The target is programmed cell death protein 6.

Target sequence: PRGHARRPGPAAAPGPRGRPPRPPANRPWLCRVDKDRSGVISDSELQQALSNGTWTPFNPVTVRSIISMFDRENKAGVNFTEFTGVWKYITDWQNVFRTYDRDNSGMIDKNELKQALSGFGYRLSDQFHDILIRKFDRQGRGQIAFDDFIQGCIVLQRLTDIFRRYDTDQDGWIQVSYEQYLSMVFSIV

Starting minibinder: PRLYRFSRDAFLFLLLLLLSDDFDDDGEDYYAVAFRYGANGDGDDAKNLTKDEIRDIRREVRRRIR

A model of the two together, with the target as the first chain:
Amino acid sequence: PRGHARRPGPAAAPGPRGRPPRPPANRPWLCRVDKDRSGVISDSELQQALSNGTWTPFNPVTVRSIISMFDRENKAGVNFTEFTGVWKYITDWQNVFRTYDRDNSGMIDKNELKQALSGFGYRLSDQFHDILIRKFDRQGRGQIAFDDFIQGCIVLQRLTDIFRRYDTDQDGWIQVSYEQYLSMVFSIV
Amino acid sequence: PRLYRFSRDAFLFLLLLLLSDDFDDDGEDYYAVAFRYGANGDGDDAKNLTKDEIRDIRREVRRRIR
């Protein structure tokens, strides 16, 4: 049996199912998420507010990465202004993910991943997509949930940024010594 | 000193391969794919990392992660 009590209020909802909560407006989101009222949303608080569409916690590496992107004060969290950036970033990725999650399962398979990366301008082999799934699929299902998808895209973008630093004539090719290649490898380890 | 030439996609592929714990090191197909993406449309394999170099780099990466 469902243990949920109906909330008091004017709702005319039929039976025991009550209304689902509406998405918060911009400013109330911070108040709900910042439960210790510090004015700063921590990694743990953001993680608790996020869903990957599965019964597992949101990828904590992804949460830290996103916090780091927007934390301008090195305080291991985000204030209200920074959180608006976090919220937009996650929402934009959610919209992208939904475009490719065509069966609305909350997971994207190899073909959907290939379509997503093609849309970003990558021309990668089937084997590369297998590698991405094996590397980033924390659930072990051969598909990628929303949070792991973001993490894979963050890593790909980071590697692409490194490539761009060496592609000085912007022809899509780099030419490097063995030592330069090792330096690039070790900059991301 | 020898210079190595990589397209974007070959660079990404080889880096992901080097950083992954889950891939079979003896898979010839991974190296063939890296060489294919590294070629300037002409298949110039002489300008890519050798299998021995890739193995040495991967060993060092694993040592640093530990």
């Amino acid at each position: 049996p469902r243990g949920h009590a109906r909330r008091p209020g004017p709702a005319a909802a039929p039976g025991p199912r009550g209304r689902p909560p509406r998405p918060p407006a911009n400013r109330p989101w911070l108040c709900r998420v910042d439960k210790d009222r510090s004015g700063v949303i921590s990694d743990s608080e953001l993680q608790q507010a996020l869903s990957n569409g599965t019964w597992t916690p949101f990828n904590p590496v992804t949460v830290r990465s996103i916090i780091s992107m927007f934390d301008r004060e090195n305080k291991a969290g985000v204030n209200f202004t920074e959180f608006t950036g976090v919220w937009k970033y996650i929402t934009d990725w959610q919209n992208v993910f939904r475009t490719y999650d065509r069966d609305n399962s909350g997971m994207i398979d190899k073909n959907e991943l290939k379509q997503a990366l093609s849309g970003f301008g990558y021309r990668l082999s089937d084997q590369f997509h297998d590698i991405l799934i094996r590397k980033f699929d924390r659930q072990g299902r051969g598909q990628i949930a929303f949070d792991d998808f973001i993490q894979g895209c963050i890593v790909l973008q980071r590697l692409t940024d490194i490539f761009r630093r060496y592609d000085t004539d912007q022809d899509g090719w780099i030419q490097v010594s063995y030592e330069q290649y090792l330096s690039m490898v070790f900059s991301i380890v | 000193p020898r210079l190595y030439r990589f397209s974007r996609d070959a660079f990404l592929f080889l880096l992901l391969l080097l950083l992954s714990d889950d891939f079979d090191d003896d898979g010839e197909d991974y190296y063939a794919v890296a060489f294919r993406y590294g070629a300037n449309g002409d298949g110039d394999d002489a300008k890519n990392l050798t299998k021995d170099e890739i193995r040495d780099i991967r060993r060092e990466v694993r040592r640093r992660i530990r």

Every structure and binding outcome here is computed by prediction, not measured.

## F11→H + L49→Y

Binder F11 nestles among target F163, I174, Y181 and M184, while the binder's loop residue L49 rests on target Y178 and Y181. Should F11→H + L49→Y go into affinity maturation?

No; the pair is predicted to undermine binding severely, so the starting design remains the incumbent. No reliable bound arrangement emerges. A polar histidine may suit the greasy pocket poorly, or tyrosine may crowd the loop.

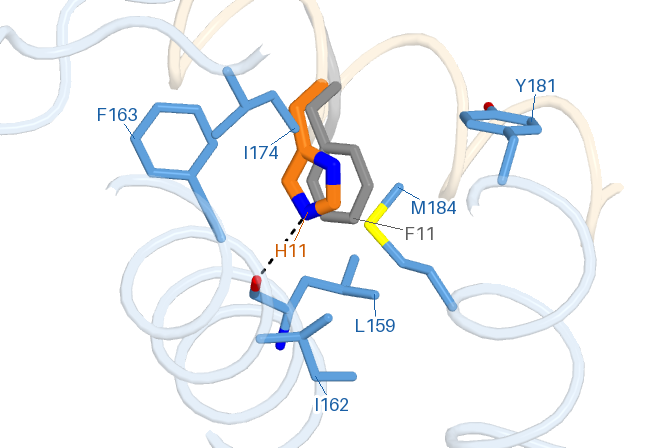
F11→H amid target L159, I162, F163, I174, Y181 and M184, with the old side chain gray, the new one orange and target residues blue. The close-ups each come from a single predicted structure, whose polar contacts are dashed; only those that persist from model to model count as bonds in the text.

## Y4→Q + S7→L

On the binder's strand, Y4 forms a backbone hydrogen bond with target V176 and touches S177 and Y178; binder S7 meets target W173. Is Y4→Q + S7→L harmful or helpful?

Very harmful, the prediction says, and the incumbent stays. The variant cannot be placed with confidence. Glutamine may offer too little nonpolar surface, though either swap could be responsible.

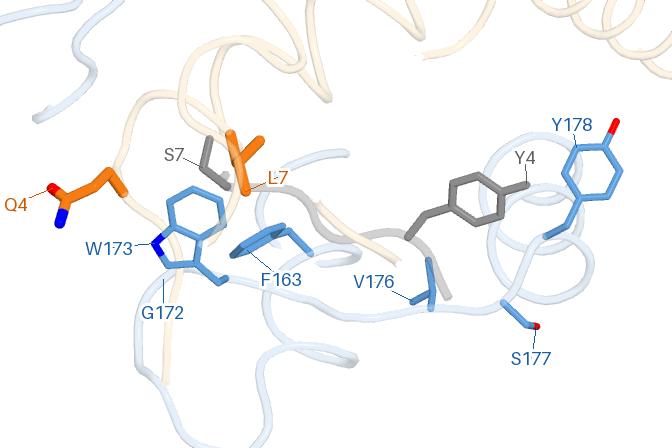
Y4→Q + S7→L, laid onto the earlier design's pose, near target W173, V176, S177 and Y178.

## L14→V

L14, in the binder's first helix, leans on target Y181. Would you regret ordering L14→V?

Not really; predicted binding is about the same, though the swap is not kept. The shorter valine only grazes Y181, and binder F23 loses contact with target I131, suggesting that neither contact matters much.

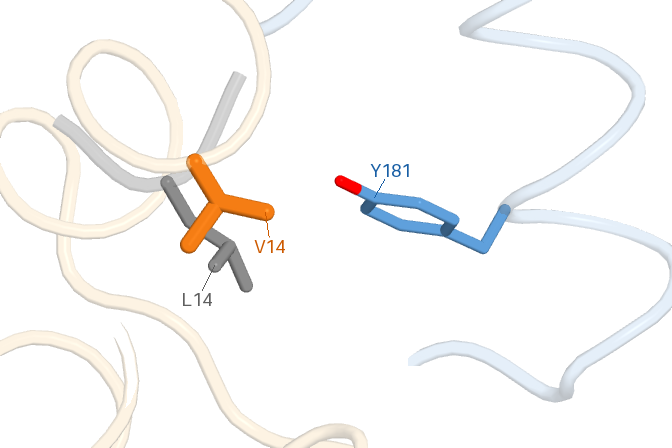
L14→V beside target Y181.

## R2→Y + Y4→H

The binder's loop residue R2 skims target V176, S177 and Y178, the stretch that binder Y4 holds. How does R2→Y + Y4→H rate as a modification?

Most likely harmful to predicted binding, so the incumbent stands. The modelled placement is uncertain, leaving no contacts to interpret. Histidine, like glutamine, may be too polar for position 4, but neither is tested alone.

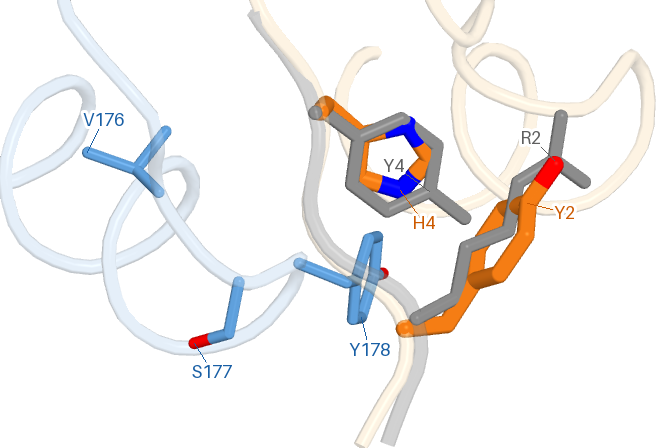
R2→Y + Y4→H near target V176, S177 and Y178.

## L15→T

L15, in the binder's first helix, contacts target L159, Y181 and V185. Does L15→T reduce the binder's hold?

No, the predicted hold becomes firmer, and this variant becomes the incumbent. Threonine keeps the L159 contact and hydrogen-bonds to Y181. That bond plausibly outweighs losing the V185 contact and the one between binder F11 and target I174. A small polar group can suit a hydrophobic surface when it finds a partner.

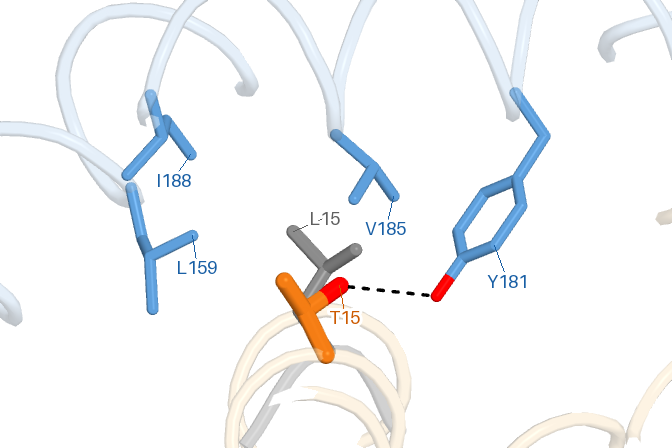
L15→T among target L159, Y181, V185 and I188.

## Y4→W

Binder Y4 still pairs with the backbone of target V176 and lies against S177 and Y178. Does Y4→W belong in affinity maturation?

It is optional; computed binding seems unaffected, and the incumbent keeps tyrosine. Tryptophan preserves the backbone bond and touches target Y178 and Y181. Contacts appear elsewhere, but binder L49 loses target Y181 and binder E53 loses target Y178, so gains and losses may cancel.

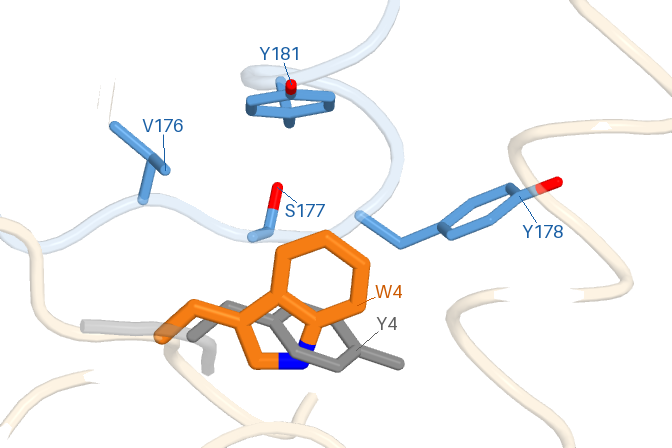
Y4→W beside target V176, S177, Y178 and Y181.

## F6→L + R64→I

The binder's strand residue F6 hydrogen-bonds to the backbone of target I174 and presses against I174, V176 and Y181. R64, in the binder's fourth helix, meets target F186. Does F6→L + R64→I help or harm?

It apparently harms modelled binding and is dropped. Leucine keeps the backbone bond but packs against only Y181, while isoleucine still touches F186. A flat aromatic ring may fill position 6 better, although losing the arginine could also matter.

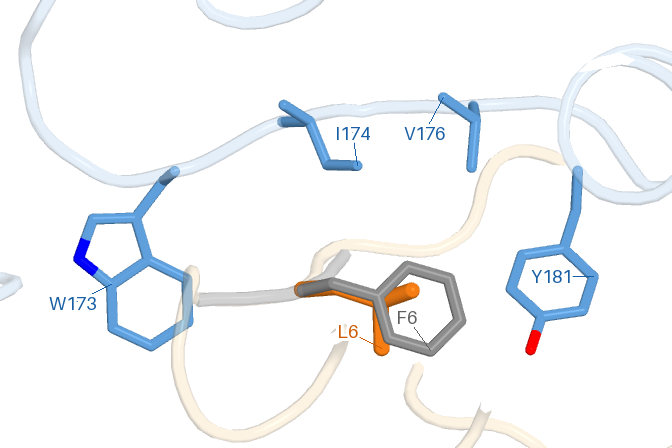
F6→L near target W173, I174, V176 and Y181.

## L12→I + E60→V

In the binder's first helix, L12 touches target Y122, F128, L156 and L159; in its fourth, E60 just brushes target F186. Is L12→I + E60→V an order you would regret?

Not especially; expected binding hardly changes, and the incumbent stays. Isoleucine loses L156, and binder L16 and L19 shed contacts too. Meanwhile, the new valine settles onto F186 and binder V61 gains target V185, perhaps compensating.

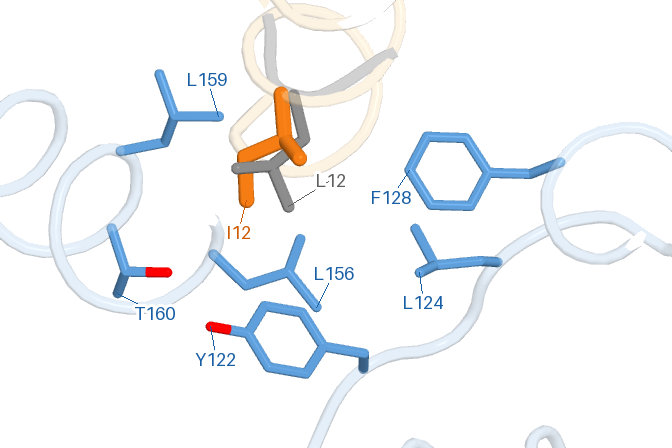
L12→I among target Y122, F128, L156 and L159.

## L16→W + L19→E

Further along the binder's first helix, L16 sits among target F128, L132, F136 and L159, and binder L19 makes a backbone hydrogen bond to target K135. How would you rate L16→W + L19→E?

Harmful to binding, by prediction, so neither swap is kept. Tryptophan reaches target K135 and V155 but loses L159. Glutamate loses the hydrogen bond and scarcely reaches target I188 and V189. Extra bulk may shift the helix, or a charge may sit badly beside those nonpolar residues.

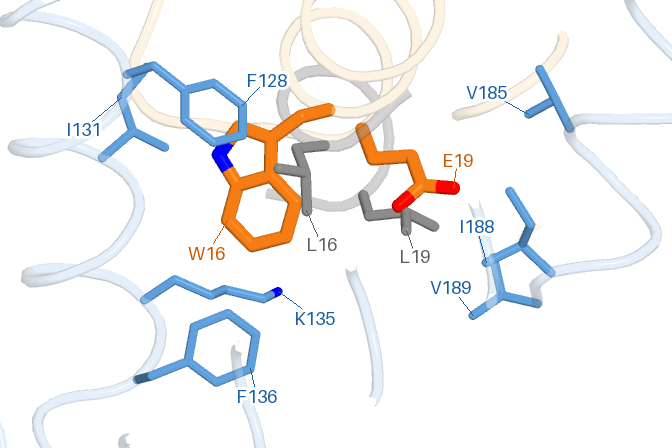
L16→W + L19→E with target F128, K135, F136, I188 and V189.

## F6→S + R64→K

Binder F6 lies against target I174, V176 and Y181, and binder R64 against target F186. Does F6→S + R64→K loosen the hold?

Yes, the modelled hold weakens, and the incumbent stands. Serine retains only I174, including the backbone bond, while lysine touches target F186 and V189. Losing the ring again seems a likely cost, but both variants that remove it also replace R64.

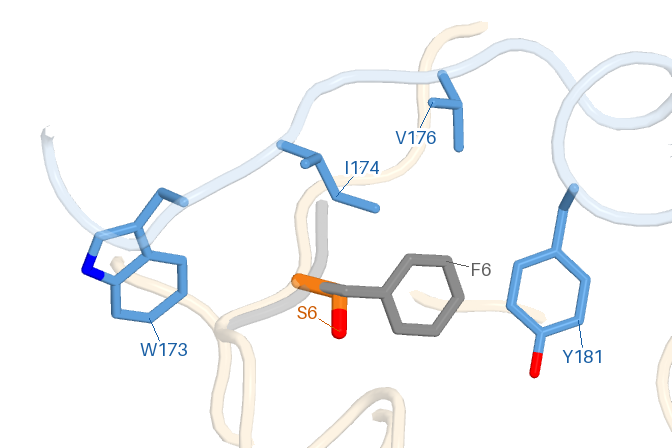
F6→S near target W173, I174, V176 and Y181.

## Y4→M + D42→N

Binder Y4 engages target V176, S177 and Y178, whereas D42, in the binder's third helix, has no lasting target contact. Should Y4→M + D42→N advance to affinity maturation?

Yes; the pair is predicted to boost binding, and both swaps join the incumbent. Methionine keeps the V176 backbone bond and touches target Y178 and Y181, while asparagine stays off the interface. A flexible nonpolar chain may fit these tyrosines well. Yet tryptophan reaches the same residues without benefit, so those contacts alone do not explain the gain, and D42→N may contribute.

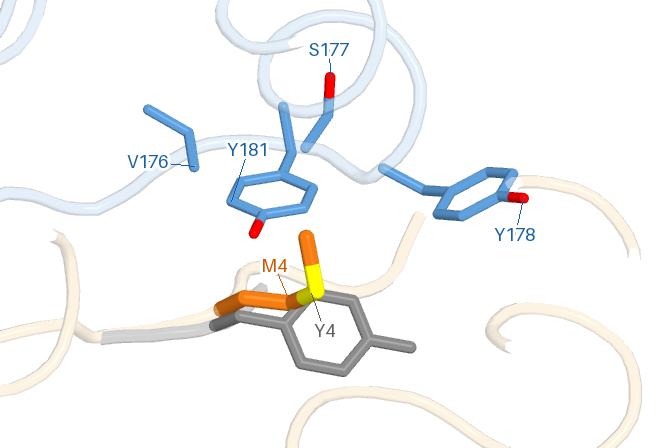
Y4→M beside target V176, S177, Y178 and Y181.

## E53→Q + E60→N

On the binder's fourth helix, E53 rests against target Y178, and E60 now against target F186. Is E53→Q + E60→N helpful or harmful?

Harmful, judging by computed binding, so both glutamates stay. The neutral amides touch the same partners, so contacts leave the decline unexplained. Lost charge or asparagine's poor helix propensity might play a part.

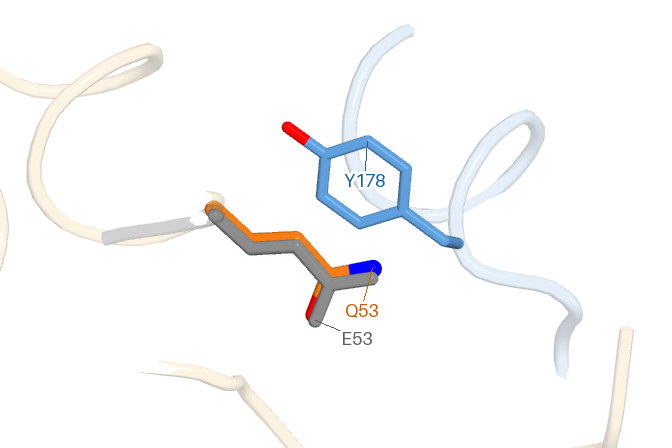
E53→Q beside target Y178.

## R2→E + L12→W

Binder R2 lightly brushes target V176, S177 and Y178, while binder L12 fits against target Y122, F128, L156 and L159. Would ordering R2→E + L12→W be cause for regret?

Probably; predicted binding gets much worse, and the incumbent stays. Glutamate finds no stable partner. Tryptophan adds target L124 and T160, but binder L19 loses its bond to target K135, and binder L49 leaves target Y178 and Y181. The large ring may lever the binder out of position, though the charge reversal could share the blame.

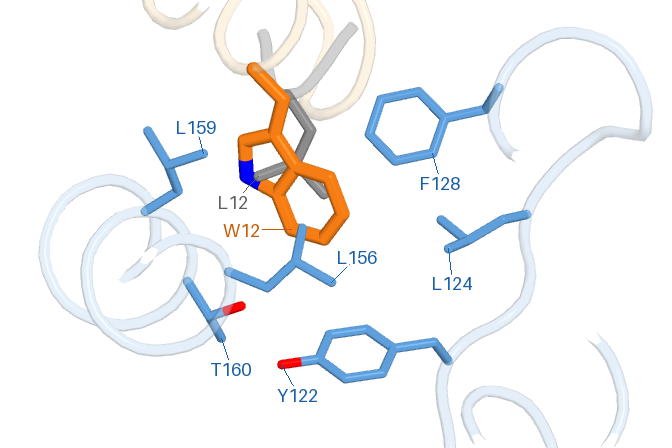
L12→W among target Y122, L124, F128, L156, L159 and T160.

## L49→M

The binder's loop residue L49 spans target Y178 and Y181. What rating does L49→M deserve?

Most likely detrimental to modelled binding, so leucine stays. Methionine touches only Y181, and binder R64 loses target V189. Leucine's compact, branched shape may bridge the tyrosines better.

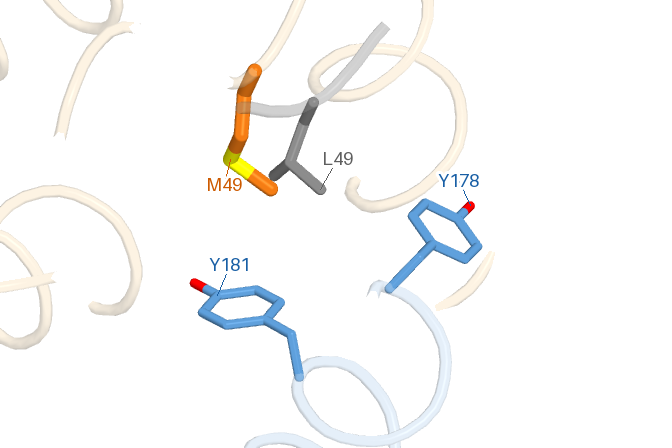
L49→M beside target Y178 and Y181.

## F6→Y + G41→E

Binder F6 contacts target I174, V176 and Y181; G41, in the binder's third helix, makes no consistent target contact. Does F6→Y + G41→E weaken the binder's grip?

No, the predicted grip tightens, and both swaps are kept. Tyrosine retains the I174 backbone bond and lies against I174 and Y181, though not V176. Binder L19 gains target V189. Unlike leucine and serine, tyrosine preserves the ring, which may matter. Glutamate stays off the interface but could stabilize the helix better than glycine, so neither swap earns sole credit.

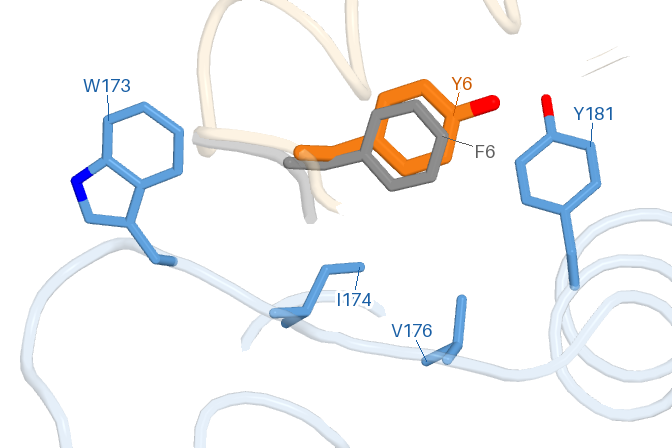
F6→Y near target W173, I174, V176 and Y181.

## What the target wants

The best design carries Y4→M + F6→Y + L15→T + G41→E + D42→N. It is predicted to bind far better than the start, with a confidently modelled interface.

Final sequence: PRLMRYSRDAFLFLTLLLLSDDFDDDGEDYYAVAFRYGANENGDDAKNLTKDEIRDIRREVRRRIR

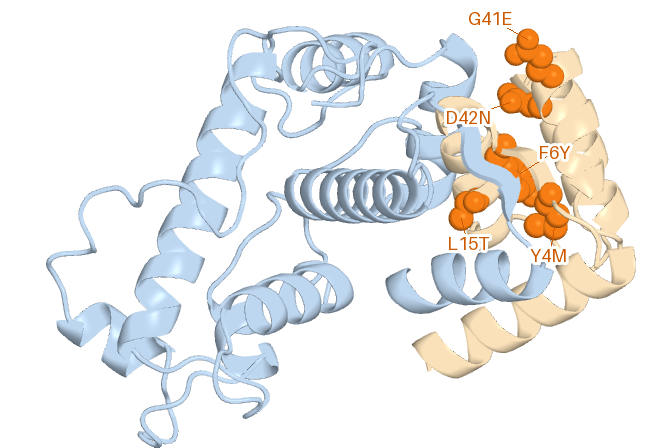
The whole final complex, with the target pale blue, the binder pale orange and side chains that differ from the start as orange spheres.

The predictions favor a binder strand whose positions 4 and 6 pair with the backbone of target V176 and I174. Methionine at 4 and an aromatic ring at 6 fare best, on evidence from paired swaps. In the first helix, hydrophobic binder F11, L12, F13 and L16 cover the target surface around F128, L159 and F163. Binder T15, the only improvement isolated by a single swap, supplies a hydrogen bond to target Y181. Binder L49 bridges target Y178 and Y181, while the fourth helix covers target Y178, L182, F186 and V189.

The predictions argue against methionine at binder position 49. More tentatively, since these swaps come in pairs, they discourage polar residues at 4 and 11, losing the ring at 6 or the arginine at 64, tryptophan at 12 or 16, glutamate at 19, and amides replacing both E53 and E60.